# Shaping a nanobody against holo-[acyl-carrier-protein] synthase

The nanobody covers a mixed surface of helix, strand and loop on holo-[acyl-carrier-protein] synthase from Orientia tsutsugamushi. Nothing here is measured in a lab: the structures are computed, and each effect is judged by how a prediction rates the interface.

Target sequence: MIYGIGTDIIHIPRIEQLINKYSTKFINRILGKNEITIYQSLSIKQQTNFVAKRFAGKESVAKAIGTGITSSLLLRDIEILNNNLGKPIVYIPNAAKILLNNIKLTEYKIDISLSDDYPLAIAFTVISASI

Starting nanobody: EVQVVESGGGLVQPGGSLRLSCAASGFISSDAVSFIAWYRQAPGNQHERVAIISVNGNAIYPDSVKGRFTISRDNAKNTGYLQMNSLKSEDTAVYYCARLIIDANRYTETDYWGQGTQVTVSS

In silico complex, binder last:
Amino acid sequence: MIYGIGTDIIHIPRIEQLINKYSTKFINRILGKNEITIYQSLSIKQQTNFVAKRFAGKESVAKAIGTGITSSLLLRDIEILNNNLGKPIVYIPNAAKILLNNIKLTEYKIDISLSDDYPLAIAFTVISASI
Amino acid sequence: EVQVVESGGGLVQPGGSLRLSCAASGFISSDAVSFIAWYRQAPGNQHERVAIISVNGNAIYPDSVKGRFTISRDNAKNTGYLQMNSLKSEDTAVYYCARLIIDANRYTETDYWGQGTQVTVSS
Repeated sequence: MIYGIGTDIIHIPRIEQLINKYSTKFINRILGKNEITIYQSLSIKQQTNFVAKRFAGKESVAKAIGTGITSSLLLRDIEILNNNLGKPIVYIPNAAKILLNNIKLTEYKIDISLSDDYPLAIAFTVISASI
Repeated sequence: EVQVVESGGGLVQPGGSLRLSCAASGFISSDAVSFIAWYRQAPGNQHERVAIISVNGNAIYPDSVKGRFTISRDNAKNTGYLQMNSLKSEDTAVYYCARLIIDANRYTETDYWGQGTQVTVSS
């Protein structure tokens, strides 16, 4: 069954402006530690796209969970990393796992798709239960 | 459980080169996200990370080794490599491979460390 879906669209120039204005403070609010490692390996243009897609991705995950971004589910606590085939894999913090378990979703999958076509980045998240 | 074994250390003259290998045995899921990192430790010092690479090949280096060291990985063989060129006496240390594995089904980060391999740069 499908528990929830989330989508988010972000304007990449807005992310660019925030990076230019706040630098590492903005990045540390959005990215988790493993994502920062990837970010630091990228060119400046690739960095903006990476952050925009992660921002949209994490907002879409939070919407699919049903809480949105809250004090107990921060953007940097969600990580979206790629496997060796380039597929995005979502990692949520224990607090979010506990929330899903409390509503009896003990065997669930979180799937995400990310896309960008300047000036937009989009994300779509599905949370499904394995029966 | 994952076991990590380093090899390729030894004695080399300044300006020389060495290639270190980091072989892993045990099961690593194809869905896992992983990093391979190389650390070094000289006597009396803390560990310094000299390279890290993602499963997708994204690598970063500190300024102390940038341009001289190159990290790579062969995902099919579960093996990482550190090519060290233009070696200097200050590169003398025990080099450790660390493999960080992040489980796709639960948010768990586990570091697996090798025993280390000695690199000595002296005339």

Numbering is sequential along each chain, not an antibody scheme. All changes are in the binder's recognition loops, CDR1 to CDR3. Each variant is made from and compared with the running best, at first the starting nanobody, and its changes carry forward only if it takes over that role.

## V to S at position 55, N to Y at 56, I to A at 60, R to Y at 106

In CDR2, V55 rests on target N83 and N84, N56 hydrogen-bonds to the target's N83 backbone, and I60 lies against target Q40 and S41. CDR3's R106 grazes target K97. What does replacing all four do?

Predicted affinity is about the same, so the running best stays. Y56 reaches target L85 and G86, and the Y106 backbone bonds to target K97. These gains may offset the contact lost by the smaller S55 and A60.

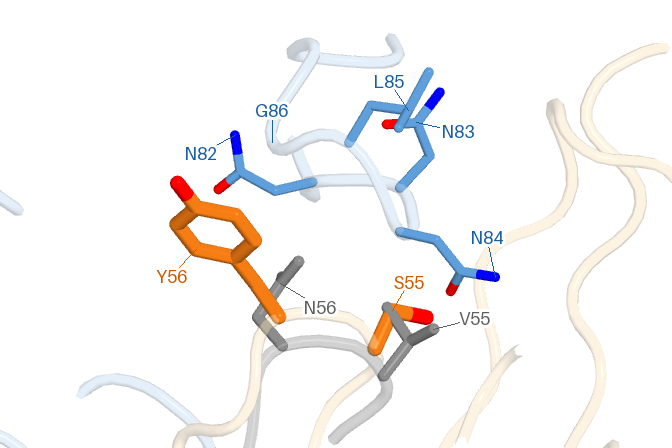
N to Y at position 56 and V to S at 55 beside target N82 to G86, with old side chains gray, new ones orange and target residues blue. Only one of the repeated predictions is pictured each time, with dashes for its possible hydrogen bonds; only those that persist from model to model count as bonds in the text.

## V to N at position 55, I to H at 60, I to V at 102, E to Y at 109

CDR3's I102 sits against target Y91, while E109 forms a salt bridge with target K33 and bonds to N34, near the target's like-charged E79. How does the binder fare when both change along with V55 and I60?

It comes out behind in the prediction. No reliable pose emerges, so no single change can be blamed.

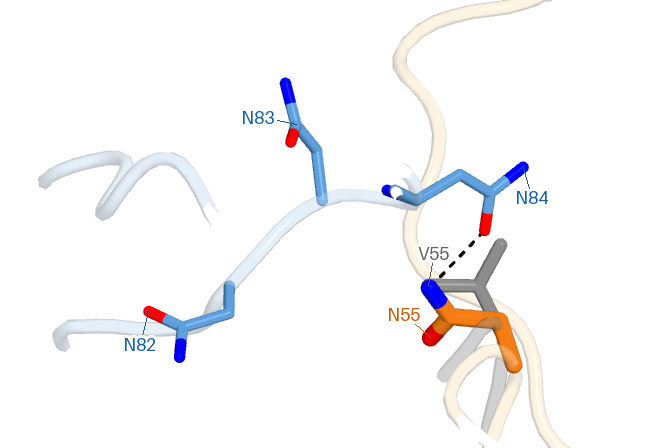
V to N at position 55, with target N82, N83 and N84.

## F to T at position 35, D to M at 103

CDR1's F35 covers N34, T37 and I38 on a target helix, and CDR3's D103 brushes target Y91. Are these changes expected to help or hurt?

They are expected to hurt. The binder's placement is uncertain. Threonine may be too small to replace the aromatic ring, though the methionine could also contribute.

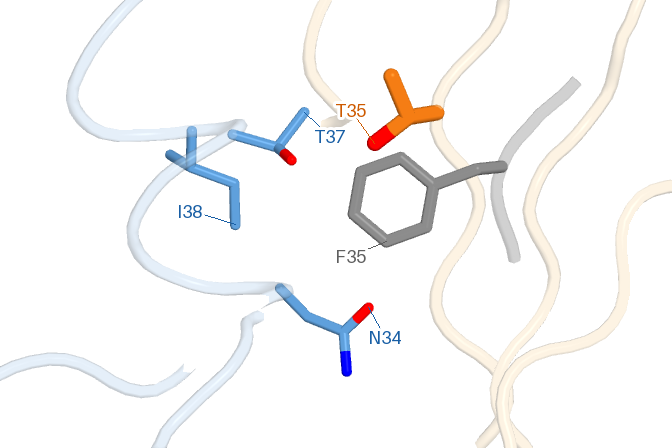
F to T at position 35, with target N34, T37 and I38.

## S to P at position 30, N to L at 56

CDR1's S30 only grazes target N84, while N56 bonds to the backbone of target N83. What happens when both lose their polar groups?

Predicted affinity increases, and this variant becomes the running best. L56 settles against target N82, and P30 lightly touches target N83 and N84. Leucine's packing may outweigh the lost bond, or proline may stiffen CDR1; the pair cannot be separated here.

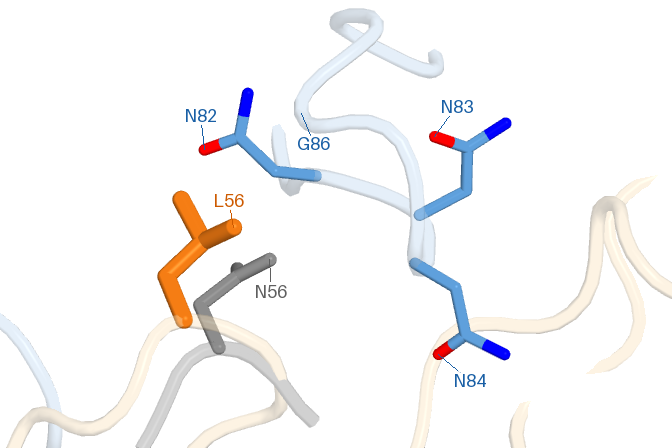
N to L at position 56, with target N82, N83, N84 and G86.

## D to Q at position 31, F to M at 35, S to F at 54, Y to K at 107

CDR1's D31 bonds to target N83, F35 covers the target helix, CDR2's S54 skims target I38, and CDR3's Y107 leans on target Y91 and K97. What follows from changing all three loops?

The modelled interaction gets much weaker, with no dependable pose. Losing the ring at 35 or adding bulk at 54 might spoil the fit on the helix.

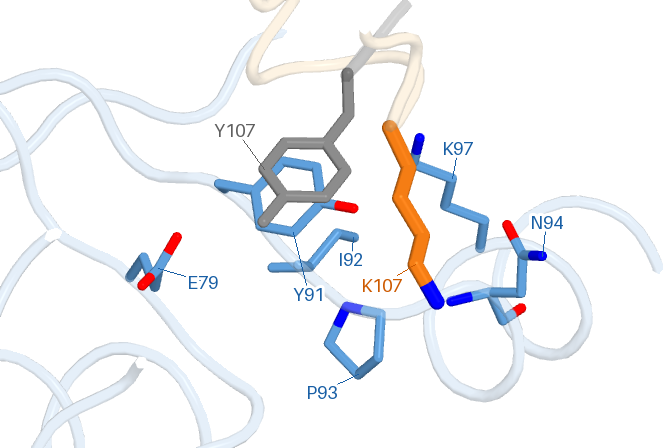
Y to K at position 107, with target residues including E79, Y91 and K97.

## P to H at position 30, A to S at 59, L to A at 100, A to L at 104

These residues make only glancing contacts: P30 with target N83 and N84, CDR2's A59 with target S41, and CDR3's L100 with target N34 and A104 with target I89 and Y91. How much does changing them matter?

The variant is a far poorer predicted binder. Its pose is too uncertain to show why, but lightly touching residues may still shape their loops.

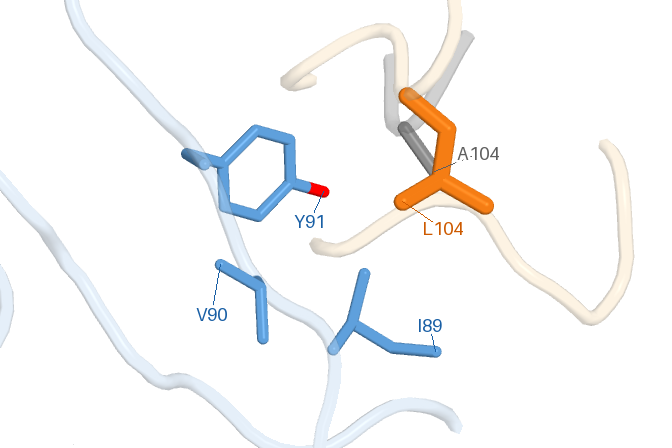
A to L at position 104, with target I89, V90 and Y91.

## S to T at position 34, V to T at 55

Binder S34 in CDR1 has no consistent target contact, and V55 rests on target N83 and N84. What do two threonines bring?

Predicted affinity decreases. The binder is not placed reliably, so contacts cannot explain the drop.

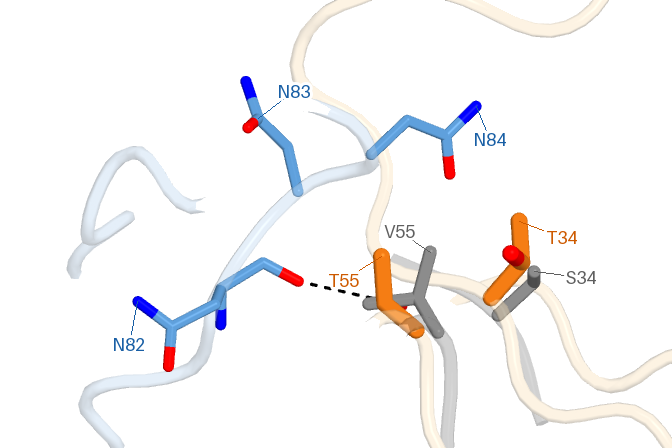
V to T at position 55 and S to T at 34, with target N82, N83 and N84.

## A to G at position 32, Y to G at 107

CDR1's A32 brushes target N83 and N84, and Y107 lies on target Y91 and K97. How does glycine fare at both sites?

This variant falls far behind in the prediction and lacks a trustworthy pose. Glycine frees the backbone and may loosen a loop, but neither change is isolated here.

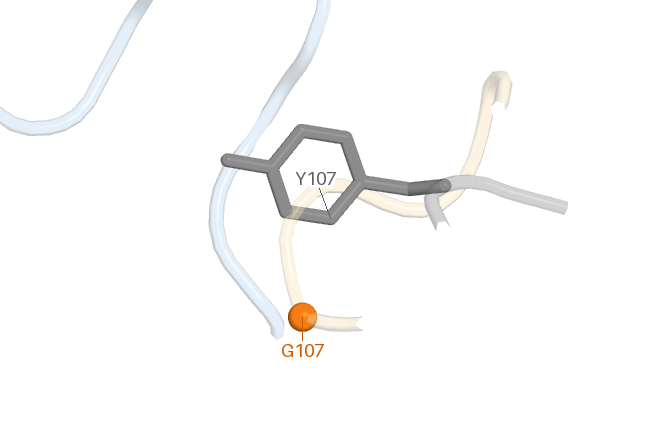
Y to G at position 107, with the old binder laid onto the new pose and no target residue near enough to draw.

## I to N at position 60

I60 lies against Q40 and S41 on the target helix. What does a polar side chain of similar size do there?

The modelled interaction weakens. N60 bonds to the backbone of target Q40, and CDR2 gains some packing, but F35 loses target T37 and Y107 loses target Y91. The new bond apparently does not repay the lost nonpolar contact.

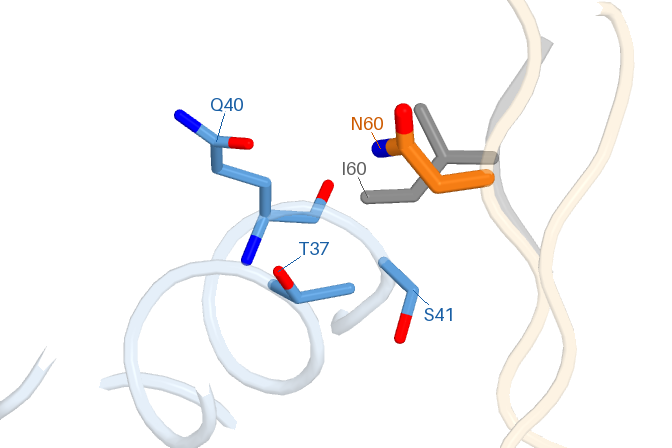
I to N at position 60, with target T37, Q40 and S41.

## V to L at position 33, D to A at 103

CDR1's V33 nestles against L81 and Y91 on the target's strands, while D103 just reaches target Y91. What comes of enlarging one and trimming the other?

Predicted affinity drops sharply, and the pose becomes unreliable. Leucine may not fit where valine does, although losing D103 could matter too.

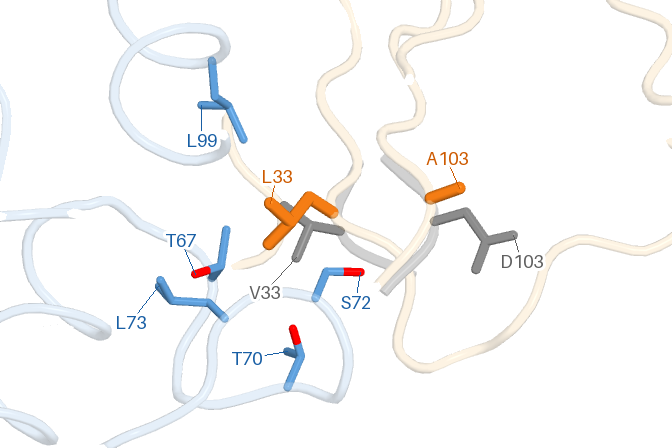
V to L at position 33 and D to A at 103, with the old binder laid onto the new pose and target T67, T70, S72, L73 and L99 drawn.

## S to T at position 54, L to K at 100

S54 skims target I38, and L100 grazes target N34. How does the interface respond to an extra methyl group and a positive charge?

The modelled interaction gets stronger, making this the running best. T54 presses against target I38, K100 hydrogen-bonds to target N34, and I102 reaches target L81. Together these seem to outweigh losing I52's contact with target T37 and E109's salt bridge to target K33.

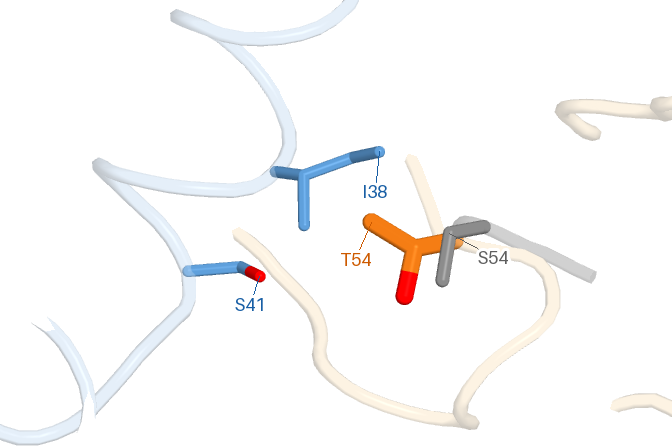
S to T at position 54, with target I38 and S41.

## V to N at position 55, I to T at 60

V55 now spans target N82 to N84, and I60 meets target T37, Q40 and S41. What if both turn polar?

Predicted affinity hardly moves, and the running best stands. N55 bonds to target N84 and the target's N82 backbone, while T60 keeps only target S41 and D31 loses its bond to target N83. Gains and losses may cancel.

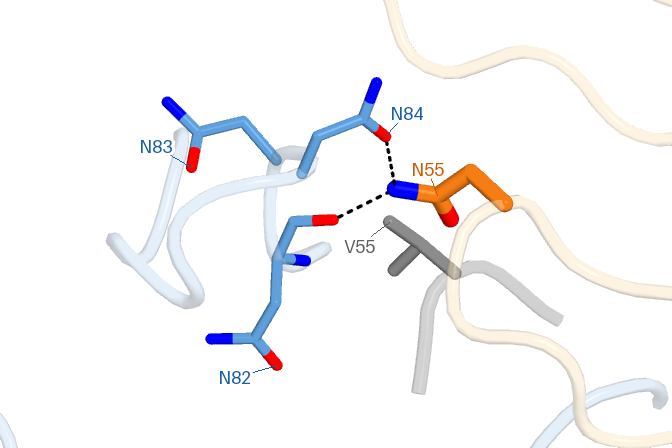
V to N at position 55, with target N82, N83 and N84.

## D to S at position 31, S to T at 34

D31 now bonds to target N83, forms a salt bridge with target K87 and touches target I89. Binder S34 still has no steady partner. Where do these changes leave the design?

It is a poorer predicted binder. S31 keeps only faint contacts, and T34 scarcely reaches target N84, so the aspartate's interactions probably go unreplaced.

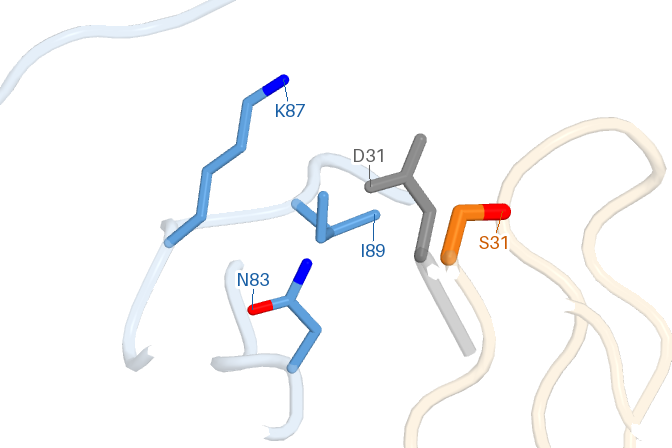
D to S at position 31, with target N83, K87 and I89.

## D to S at position 31, A to D at 32

D31 engages target N83, K87 and I89, while A32 brushes target N83 and N84. What does moving the negative charge one place along do?

It probably lowers predicted affinity. The P30 backbone gains a bond to that of target N84, but S31 and D32 touch the target only lightly. Neither restores the salt bridge to target K87, which may be the cost.

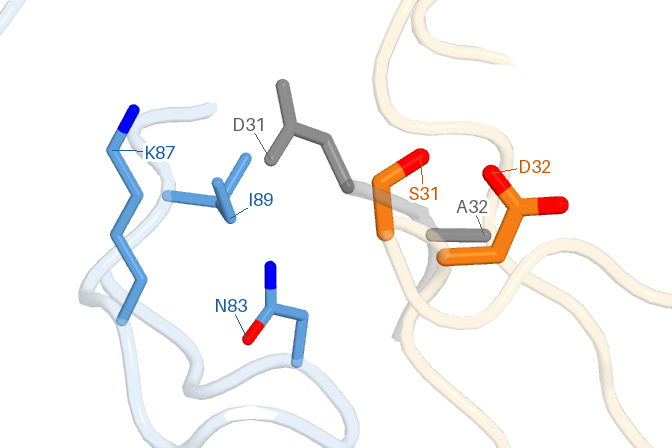
D to S at position 31 and A to D at 32, with target N83, K87 and I89.

## D to S at position 31, A to D at 32, S to T at 34, V to T at 55

D31 and A32 have those same contacts, binder S34 has none that lasts, and V55 spans target N82 to N84. What do the four changes do together?

They come out slightly ahead in the prediction, and this becomes the running best. T34 hydrogen-bonds to target N84, P30 makes its backbone bond there, T55 lies on target N83 and N84, and V33 reaches target N83. Since the pairs tried earlier do not help, the gain may depend on the residues settling around the target loop jointly.

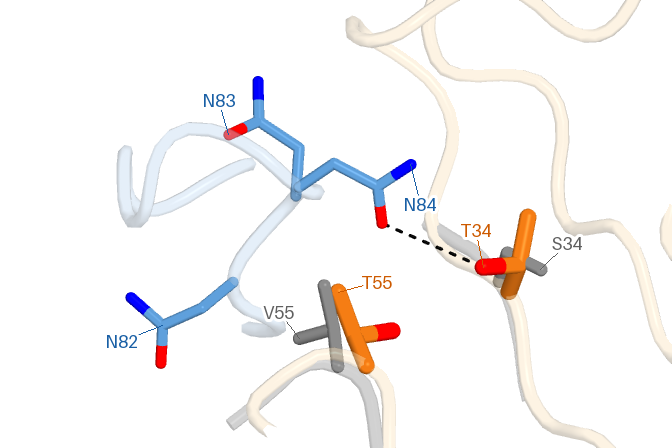
V to T at position 55 and S to T at 34, with target N82, N83 and N84.

## K to S at position 100

K100 hydrogen-bonds to target N34. How does a short polar residue compare?

The change is expected to hurt. S100 makes no lasting contact, and E109 also loses target N34, despite regaining its salt bridge to target K33. Lysine's reach appears to matter.

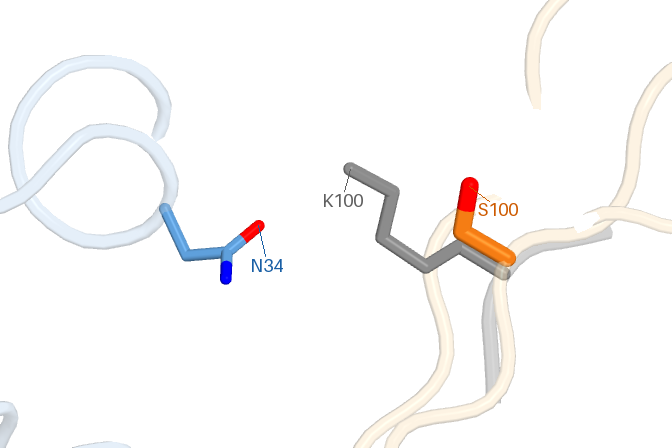
K to S at position 100, with target N34.

## S to D at position 31, T to S at 54

S31 grazes target N83 and I89, and T54 presses on target I38. What happens when both return to their starting residues?

The modelled interaction is essentially unchanged, so the running best is kept. D31 does not recover its salt bridge, and S54 only skims target I38. New packing elsewhere, including V33 on target I89, may compensate.

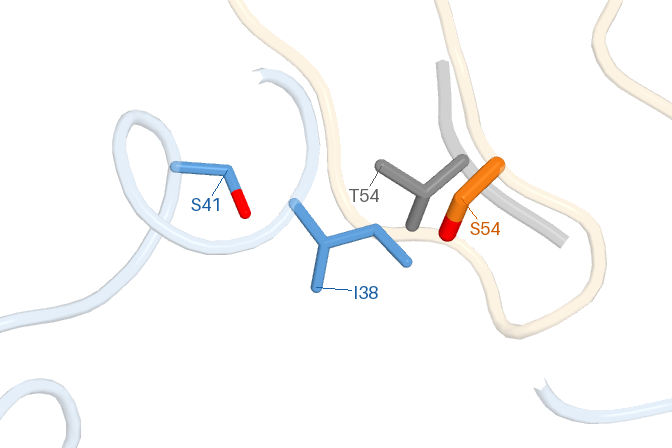
T to S at position 54, with target I38 and S41.

## Y to G at position 107

Y107 leans on target Y91. What does removing its side chain do?

Predicted affinity rises, giving a new running best. G107 hardly meets target Y91, while the S31 backbone gains a bond to target N83. The local contacts do not explain the gain. The earlier setback with this change may reflect its partner, glycine at 32, or the different surrounding sequence.

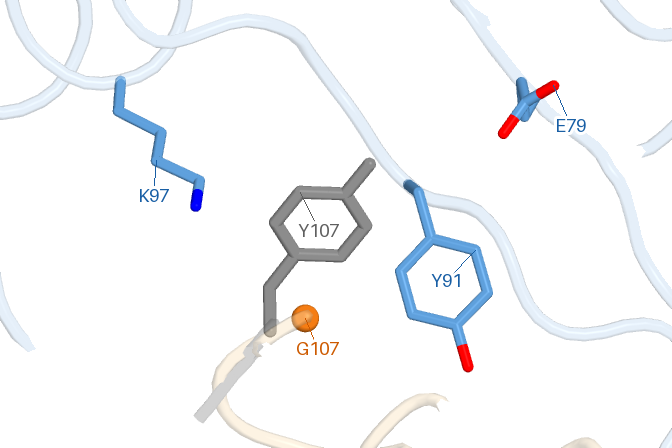
Y to G at position 107, with target E79, Y91 and K97.

## The resulting nanobody

That variant is the best overall, a far better predicted binder than the start, with a confidently modelled interface. It carries forward P30, S31, D32, T34, T54, T55, L56, K100 and G107.

Final sequence: EVQVVESGGGLVQPGGSLRLSCAASGFISPSDVTFIAWYRQAPGNQHERVAIITTLGNAIYPDSVKGRFTISRDNAKNTGYLQMNSLKSEDTAVYYCARKIIDANRGTETDYWGQGTQVTVSS

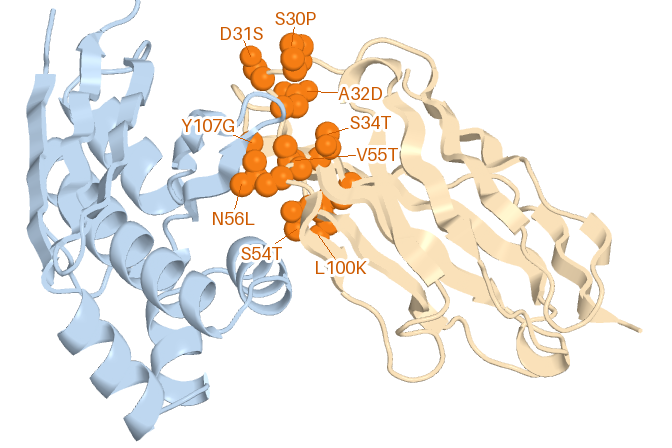
The whole final complex, with the target pale blue, the binder pale orange and side chains that differ from the start as orange spheres.

## What this target wants from a binder

On the target helix from N34 to S41, the predictions favor nonpolar cover from binder F35 and I60, plus a long hydrogen-bond donor, K100, that joins E109 at target N34. A small residue, threonine or serine, suits binder position 54.

On the target's strands, they favor branched hydrophobic residues, V33 and I102, against target Y91. Binder position 107 needs no side chain in the final setting.

Around target N82 to L85, they favor binder P30 with L56, and modestly favor S31, D32, T34 and T55 as a set, which offers backbone and hydroxyl groups to the target's asparagines.

The predictions argue against serine at binder position 100, asparagine at 60, and splitting that set into the pairs tried. Replacing F35 or D103, enlarging V33, and putting glycine at 32 or a ring at 54 also look risky, though each appears only alongside other changes.